Q: An aspartate on an exposed helix sits at the heart of this site on ribosome-binding factor A, from a candidate division Zixibacteria bacterium. The binder is an antibody Fv.

Target: MKSFSRIDRLASQIKRTLSKLIINDPELPEGMIISITDVELTKDLRYGKVFYSVLGDDVMRDKASLYFEHQTKYLRMETASQIRVKFIPELKYLYDNSIERGQRINQLLDQIKHDRQQGTDQYSE

Starting design: VH: EVQLVESGGGLVQPGGSLRLSCAASGFTISSSIIHWVRQAPGKGLEWVARINTYVSDTRYADSVKGRFTISADTSKNTAYLQMNSLRAEDTAVYYCARSDFRDYYGYLVLDYWGQGTLVTVSS VL: DIQMTQSPSSLSASVGDRVTITCRASQDIGGSRPNNLAWYQQKPGKAPKLLIYWAEYLQSGVPSRFSGSGSGTDFTLTISSLQPEDFATYYCQQSSSYPFTFGQGTKVEIK

Co-folded model of the target and the binder:
Amino acid sequence: MKSFSRIDRLASQIKRTLSKLIINDPELPEGMIISITDVELTKDLRYGKVFYSVLGDDVMRDKASLYFEHQTKYLRMETASQIRVKFIPELKYLYDNSIERGQRINQLLDQIKHDRQQGTDQYSE
Amino acid sequence: EVQLVESGGGLVQPGGSLRLSCAASGFTISSSIIHWVRQAPGKGLEWVARINTYVSDTRYADSVKGRFTISADTSKNTAYLQMNSLRAEDTAVYYCARSDFRDYYGYLVLDYWGQGTLVTVSS
Amino acid sequence: DIQMTQSPSSLSASVGDRVTITCRASQDIGGSRPNNLAWYQQKPGKAPKLLIYWAEYLQSGVPSRFSGSGSGTDFTLTISSLQPEDFATYYCQQSSSYPFTFGQGTKVEIK
Repeated sequence: MKSFSRIDRLASQIKRTLSKLIINDPELPEGMIISITDVELTKDLRYGKVFYSVLGDDVMRDKASLYFEHQTKYLRMETASQIRVKFIPELKYLYDNSIERGQRINQLLDQIKHDRQQGTDQYSE
Repeated sequence: EVQLVESGGGLVQPGGSLRLSCAASGFTISSSIIHWVRQAPGKGLEWVARINTYVSDTRYADSVKGRFTISADTSKNTAYLQMNSLRAEDTAVYYCARSDFRDYYGYLVLDYWGQGTLVTVSS
Repeated sequence: DIQMTQSPSSLSASVGDRVTITCRASQDIGGSRPNNLAWYQQKPGKAPKLLIYWAEYLQSGVPSRFSGSGSGTDFTLTISSLQPEDFATYYCQQSSSYPFTFGQGTKVEIK
């Protein structure tokens, strides 16, 4: 129970701190808008997943991934400094697919509706 | 020294399959994006596909979508292009190239290219 | 898809001449910095080599006689004093959106 509260608290601190660091990072490419959507930590606090979204198309997503690849050491060091801890988990940055997952679920639901409606394509429901 | 070396080209019949390899050295492919670009004999350059191994994401030109699959093995620092249902118009020299950030503004440029491997699709 | 059109398709010039190649995009590829345009040199039997990125920046190791300019839809590669080793085909390429697209090439021949 206490370890879950500690993990959740640290994840929230990391999420808020990263969000501020990224917005103010002079190495952030011009016009790039990144949102940190979630942070998940392992129970032993060795590793973390940082989920993000970026405004734009597939080229902008590629630019964002390379930004994180180049800045991961800086972001980790500054996050640890601002939270005032000796170390934070090693962080891996992952694109948040939640919009695509929602669209896939909607497509599956539409397929189920279509299959059920093949014999009743008229108004009746 | 940054190097990219393609292999796996050859002669294949229409409808056949071939797997190309792009072995990278002097950098880690997870720190960049690997592209395949092809050039038909006497013609210009055509972008084919890319893989972003950092986030495990792929993208294809419409002309090859559904037939070609780009992949990578980061432990071997190698990217691959699996080419299925090959057609005569797929005949080309296939180059792999990498792209990375350039400075503050965040560009994708193809800064290093391999020497290419020839794929010939003929009866 | 963004079409890239180069002009001329070929040219012939003497050593020491100033050579200009133009490239036009079918839509704006860099309305603000950076411009998403690169120039490549390709010699017969060799892979393309990056010369210019962001329309105007010289790749490391490229001689200063090469320069690029332009923005939006219209771009230019200039060779200020053509050398014998500049015999090649030159391609422009946009990186504004996938698919990345190339101009059809400009073949430069030495008289």

How do they meet?

A: That aspartate, D62, forms a salt bridge with H:R50 and hydrogen bonds with H:N52 and L:Y98. Nearby, V59 and L66 offer nonpolar surface. H: and L: mark the antibody's heavy and light chains, each numbered sequentially; unprefixed residues are the target's. Every structure and outcome here is a prediction, with no affinity measurement behind it.

Q: The first step is H:S31N, in CDR-H1, where serine rests against E69. Could it weaken the interaction?

A: Unlikely; it should strengthen it, and it becomes the running best. Asparagine stays against E69 and hydrogen-bonds to both E69 and K92, probably because its longer amide can donate and accept at once.

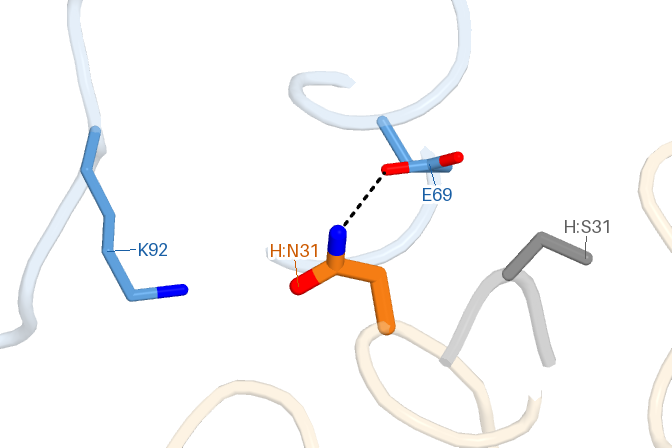
H:S31N beside E69 and K92, with the old side chain gray, the new one orange and target residues blue. Dashes in these pictures mark polar contacts in a single prediction; the discussion ignores those that don't recur across predictions.

Q: Evaluate H:N31Y, H:I33K, H:V55W and L:S96Y together. H:N31 bonds to E69 and K92, H:I33 covers D62 and L66, H:V55 meets Y95, and L:S96 grazes V59.

A: Predicted affinity falls sharply, and no reliable placement emerges. Added bulk, or a charge beside L66, may be responsible, but no swap is isolated.

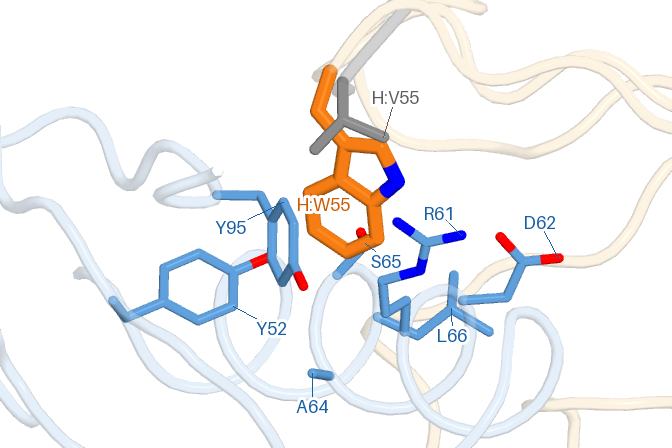
H:V55W, overlaid on the earlier pose, near Y52, S65 and Y95.

Q: Are H:N31R, H:I33R and H:R50Y an upgrade? They replace the partner of E69 and K92, the cover over L66, and the salt bridge to D62.

A: No, a large predicted downgrade, with the binding geometry uncertain. Arginines might seem to suit this acidic helix, but losing a nonpolar contact and an established ion pair plausibly outweighs that.

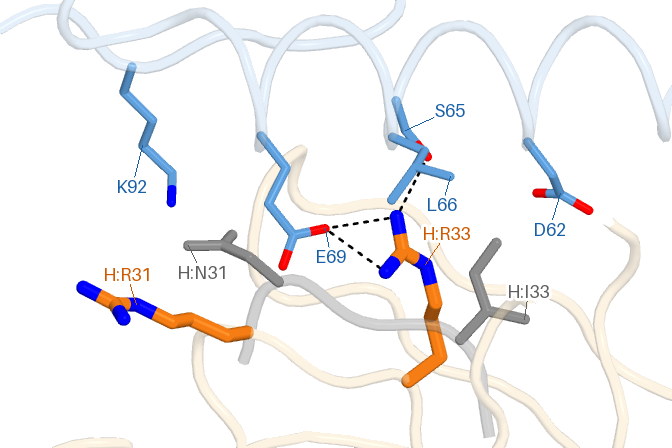
H:I33R and H:N31R near D62, L66, E69 and K92.

Q: L:Y98, in CDR-L3, lies against D58, V59 and D62 and hydrogen-bonds to D62. Does L:Y98P retain less affinity than the running best?

A: Yes, far less is predicted, and the complex cannot be placed reliably. Proline lacks both the broad aromatic face and the hydroxyl, and may also distort the loop.

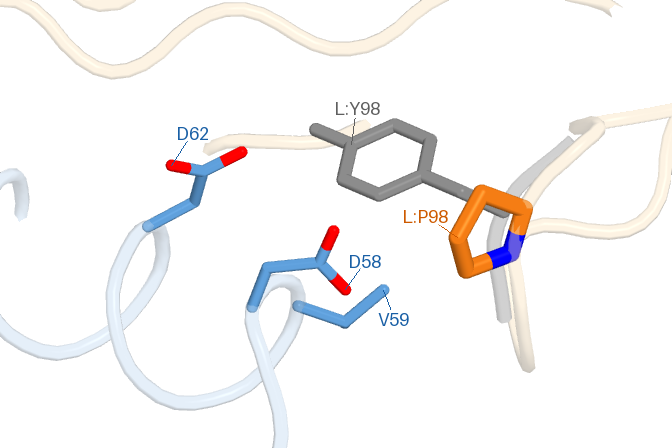
L:Y98P, overlaid on the earlier pose, with D58, V59 and D62.

Q: Consider H:Y54P, H:V55Q, H:S99V and H:F101T. H:Y54 touches S65 and Y93, H:V55 touches Y95, H:S99 has no stable partner, and H:F101 spans L66, E69 and H70. Do they raise, lower or preserve binding?

A: They raise predicted binding greatly, and all carry forward. In CDR-H2, H:Q55 hydrogen-bonds to the backbone of Y93 and Y95 and lies along L94 and Y95, while H:P54 meets E69. H:V99 only brushes L66, and H:T101 only brushes H70. An amide suits a strand's exposed backbone, though this step cannot apportion credit.

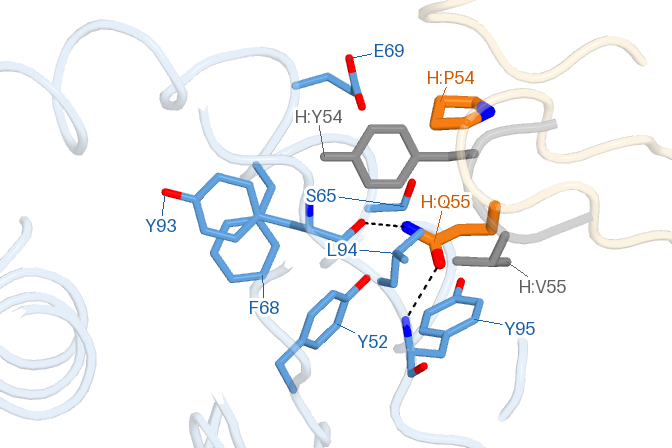
H:V55Q and H:Y54P near E69, Y93, L94 and Y95.

Q: H:G106 bonds to K63 through its backbone, H:L108 covers V59, D62 and K63, L:S95 skims V59, and L:Y98 holds D62. Could H:G106N, H:L108Y, L:S95G and L:Y98W weaken the interaction?

A: Yes, they likely weaken it severely, leaving no dependable arrangement. Larger rings may crowd V59, and tryptophan lacks tyrosine's hydroxyl, but the cause is unresolved.

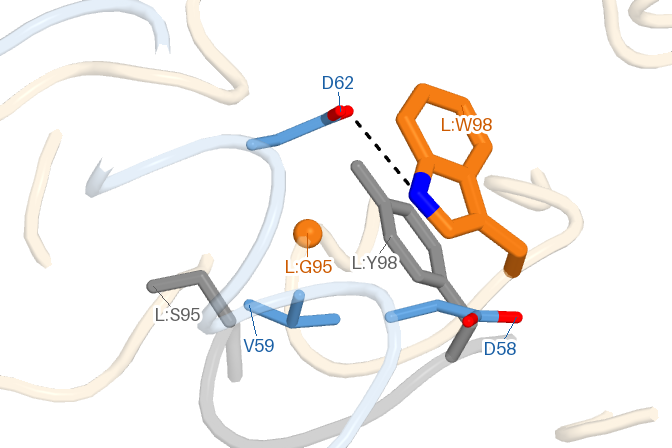
L:Y98W and L:S95G near D58, V59 and D62.

Q: Evaluate H:T53A, H:R59K and L:R33H. H:T53 makes no lasting contact, H:R59 forms a salt bridge with D58, and L:R33 just reaches E30.

A: Predicted affinity increases, making this the running best. Lysine keeps the bridge to D58, histidine settles against M60, and alanine still has no partner. These modest changes do not clearly explain the gain.

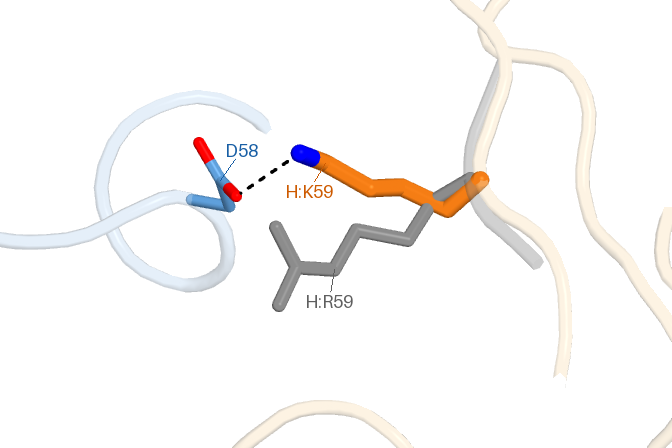
H:R59K beside D58.

Q: H:Q55 bonds to the backbone of Y93 and Y95 and touches L94. Is H:Q55I an upgrade?

A: No, a predicted downgrade. Isoleucine leans on R61 and Y95, but its side chain cannot hydrogen-bond, which probably accounts for the loss. H:D57 also gains a salt bridge with R61 while approaching the like-charged D58.

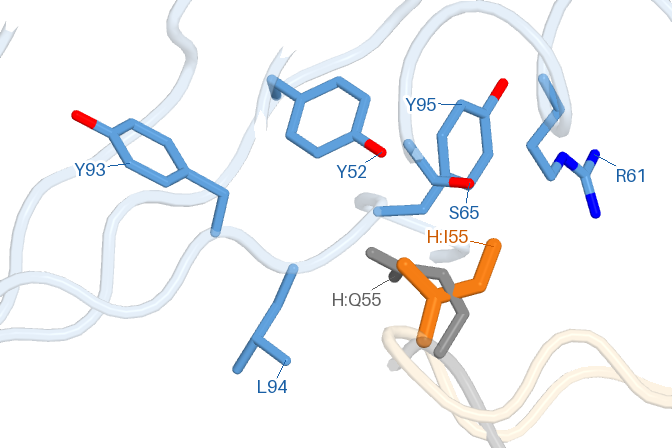
H:Q55I near R61, Y93, L94 and Y95.

Q: H:V109, in CDR-H3, has no consistent target contact. Does H:V109I retain less affinity?

A: No, it should retain about the same, so valine stays. Isoleucine finds no partner either. The bond from H:Y104 to E27 and the contact of L:H33 with M60 disappear, suggesting neither is essential.

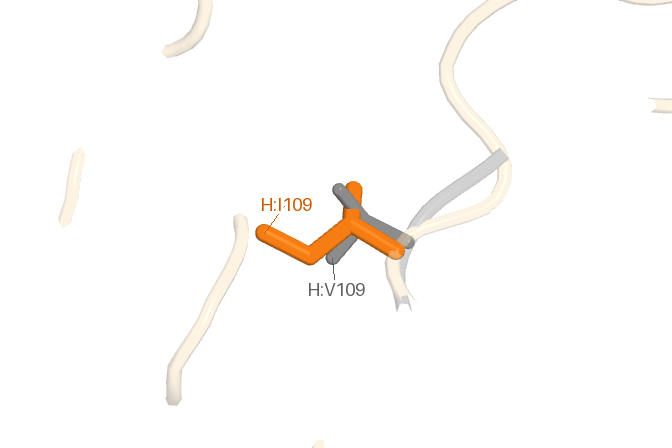
H:V109I, with no target residue close enough to draw.

Q: Consider H:P54Y, H:Q55V, H:K59R and L:H33R, all returns to starting residues. H:P54 touches E69 and has a backbone hydrogen bond with K92, H:Q55 grips the strand, H:K59 pairs with D58, and L:H33 meets M60. What happens to binding?

A: The prediction lowers it greatly. Tyrosine lies against S65 and E69, and valine merely grazes Y52 and S65. H:R59 pairs with D58, and L:R33 with E30. Losing the hydrogen bonds to the strand is the likeliest cause.

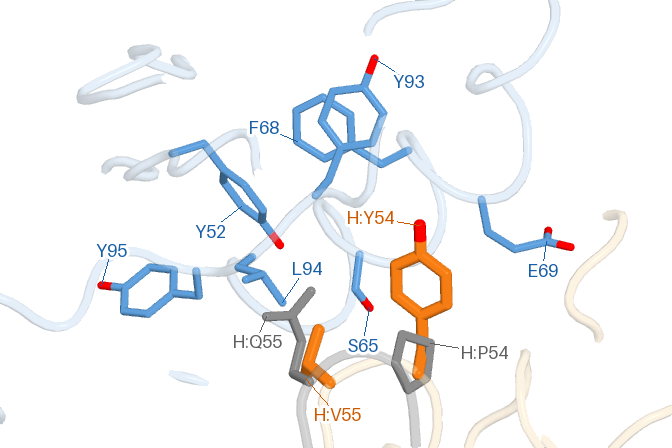
H:P54Y and H:Q55V near Y52, S65, E69 and Y93.

Q: H:I33 covers D62 and L66, H:Y104 bonds to E27 and touches H70, L:N36 bonds to K63, and L:S96 skims D57 and V59. Could H:I33N, H:Y104I, L:N36I and L:S96W weaken the interaction?

A: Yes, very likely, and by a lot; the docking becomes uncertain. The set removes hydrogen-bonding groups, makes the cover over L66 polar and adds bulk near V59. Any of these could contribute.

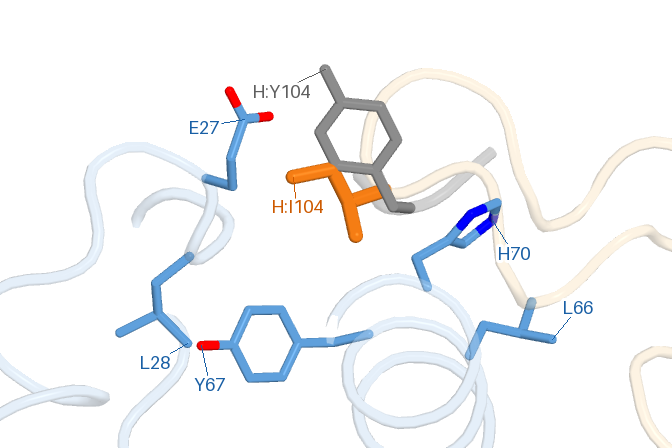
H:Y104I, overlaid on the earlier pose, near E27, Y67 and H70.

Q: Evaluate H:I33A, H:T101D, H:D103E and H:L108F. H:I33 and H:L108 flank D62, H:T101 has a backbone hydrogen bond with H70, and H:D103 brushes H70.

A: Predicted affinity drops steeply, with no trustworthy complex to inspect. Alanine may leave a gap over L66, phenylalanine may crowd V59, and another acid may suit this acidic surface poorly.

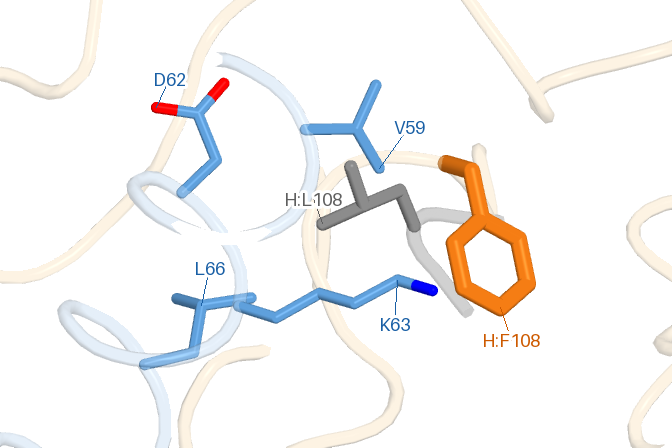
H:L108F, overlaid on the earlier pose, with V59, D62, K63 and L66.

Q: H:V99 makes only glancing contact with L66. Is H:V99G an upgrade?

A: No, more of a predicted sidegrade, and valine stays. Glycine loses that contact, H:Y104 leaves E27, and H:Y105 shifts from P29 to E27. This side chain appears to contribute little.

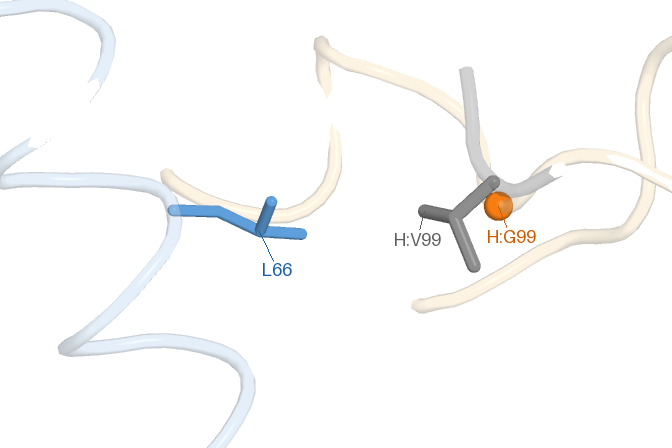
H:V99G near L66.

Q: H:P54 touches E69 and has its backbone bond with K92. Does H:P54Y alone retain less affinity than the running best?

A: Yes, it is expected to retain less. Tyrosine lies against K92 and bonds to the backbone of Y93, but H:N52 loses its bond to D62. Compact, rigid proline may hold CDR-H2 in a shape that reaches both helix and strand.

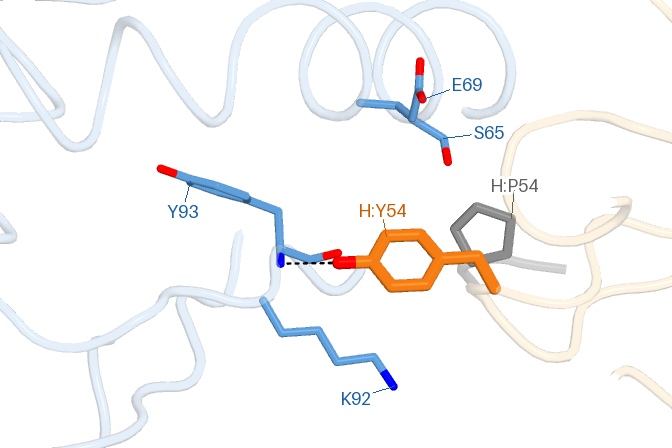
H:P54Y near S65, E69, K92 and Y93.

Q: Consider L:H33R, L:P34T and L:E56S. L:H33 rests on M60, and the others have no regular partner. Do they raise, lower or preserve binding?

A: They preserve predicted binding, so the running best stands. Arginine forms a salt bridge with E30, while threonine and serine stay unengaged. This edge seems to accept either M60 or E30 as a partner.

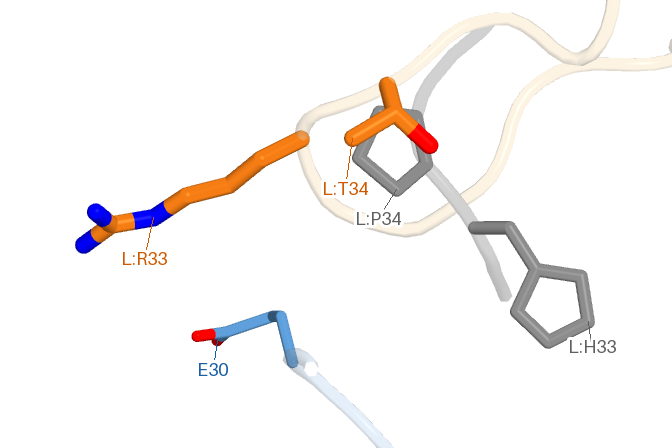
L:H33R and L:P34T near E30, with the old binder overlaid on the new pose.

Q: Which design is best overall?

A: The one from step seven, carrying H:S31N, H:T53A, H:Y54P, H:V55Q, H:R59K, H:S99V, H:F101T and L:R33H. It is predicted to bind far better than the start, with a confidently modelled interface.

Final design: VH: EVQLVESGGGLVQPGGSLRLSCAASGFTISNSIIHWVRQAPGKGLEWVARINAPQSDTKYADSVKGRFTISADTSKNTAYLQMNSLRAEDTAVYYCARVDTRDYYGYLVLDYWGQGTLVTVSS VL: DIQMTQSPSSLSASVGDRVTITCRASQDIGGSHPNNLAWYQQKPGKAPKLLIYWAEYLQSGVPSRFSGSGSGTDFTLTISSLQPEDFATYYCQQSSSYPFTFGQGTKVEIK

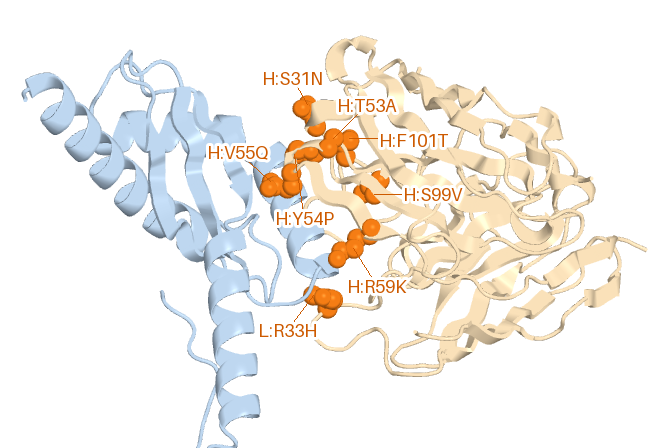
The final complex, with the target pale blue, the binder pale orange and side chains that differ from the start as orange spheres.

Q: What does this target want from a binder?

A: The predictions favor surrounding D62 with a positive charge at H:R50 and hydrogen-bonding groups at H:N52 and L:Y98, whose ring also covers V59. They favor a cation at H:K59 for D58, and medium aliphatic side chains at H:I33 and H:L108 over L66 and V59, though the evidence for those comes from grouped swaps.

Single swaps support tyrosine at L:Y98, proline at H:P54, and glutamine at H:Q55 to bond with the backbone of Y93 and Y95. Asparagine at H:N31 helps when introduced, although it is not among the final design's main contacts. H:V99, H:V109 and L:H33 look more tolerant.

The predictions argue against trading the strand-binding amide for a hydrocarbon, or removing partners of D62. More tentatively, they disfavor a charged, polar or tiny replacement for H:I33, and extra aromatic bulk around V59.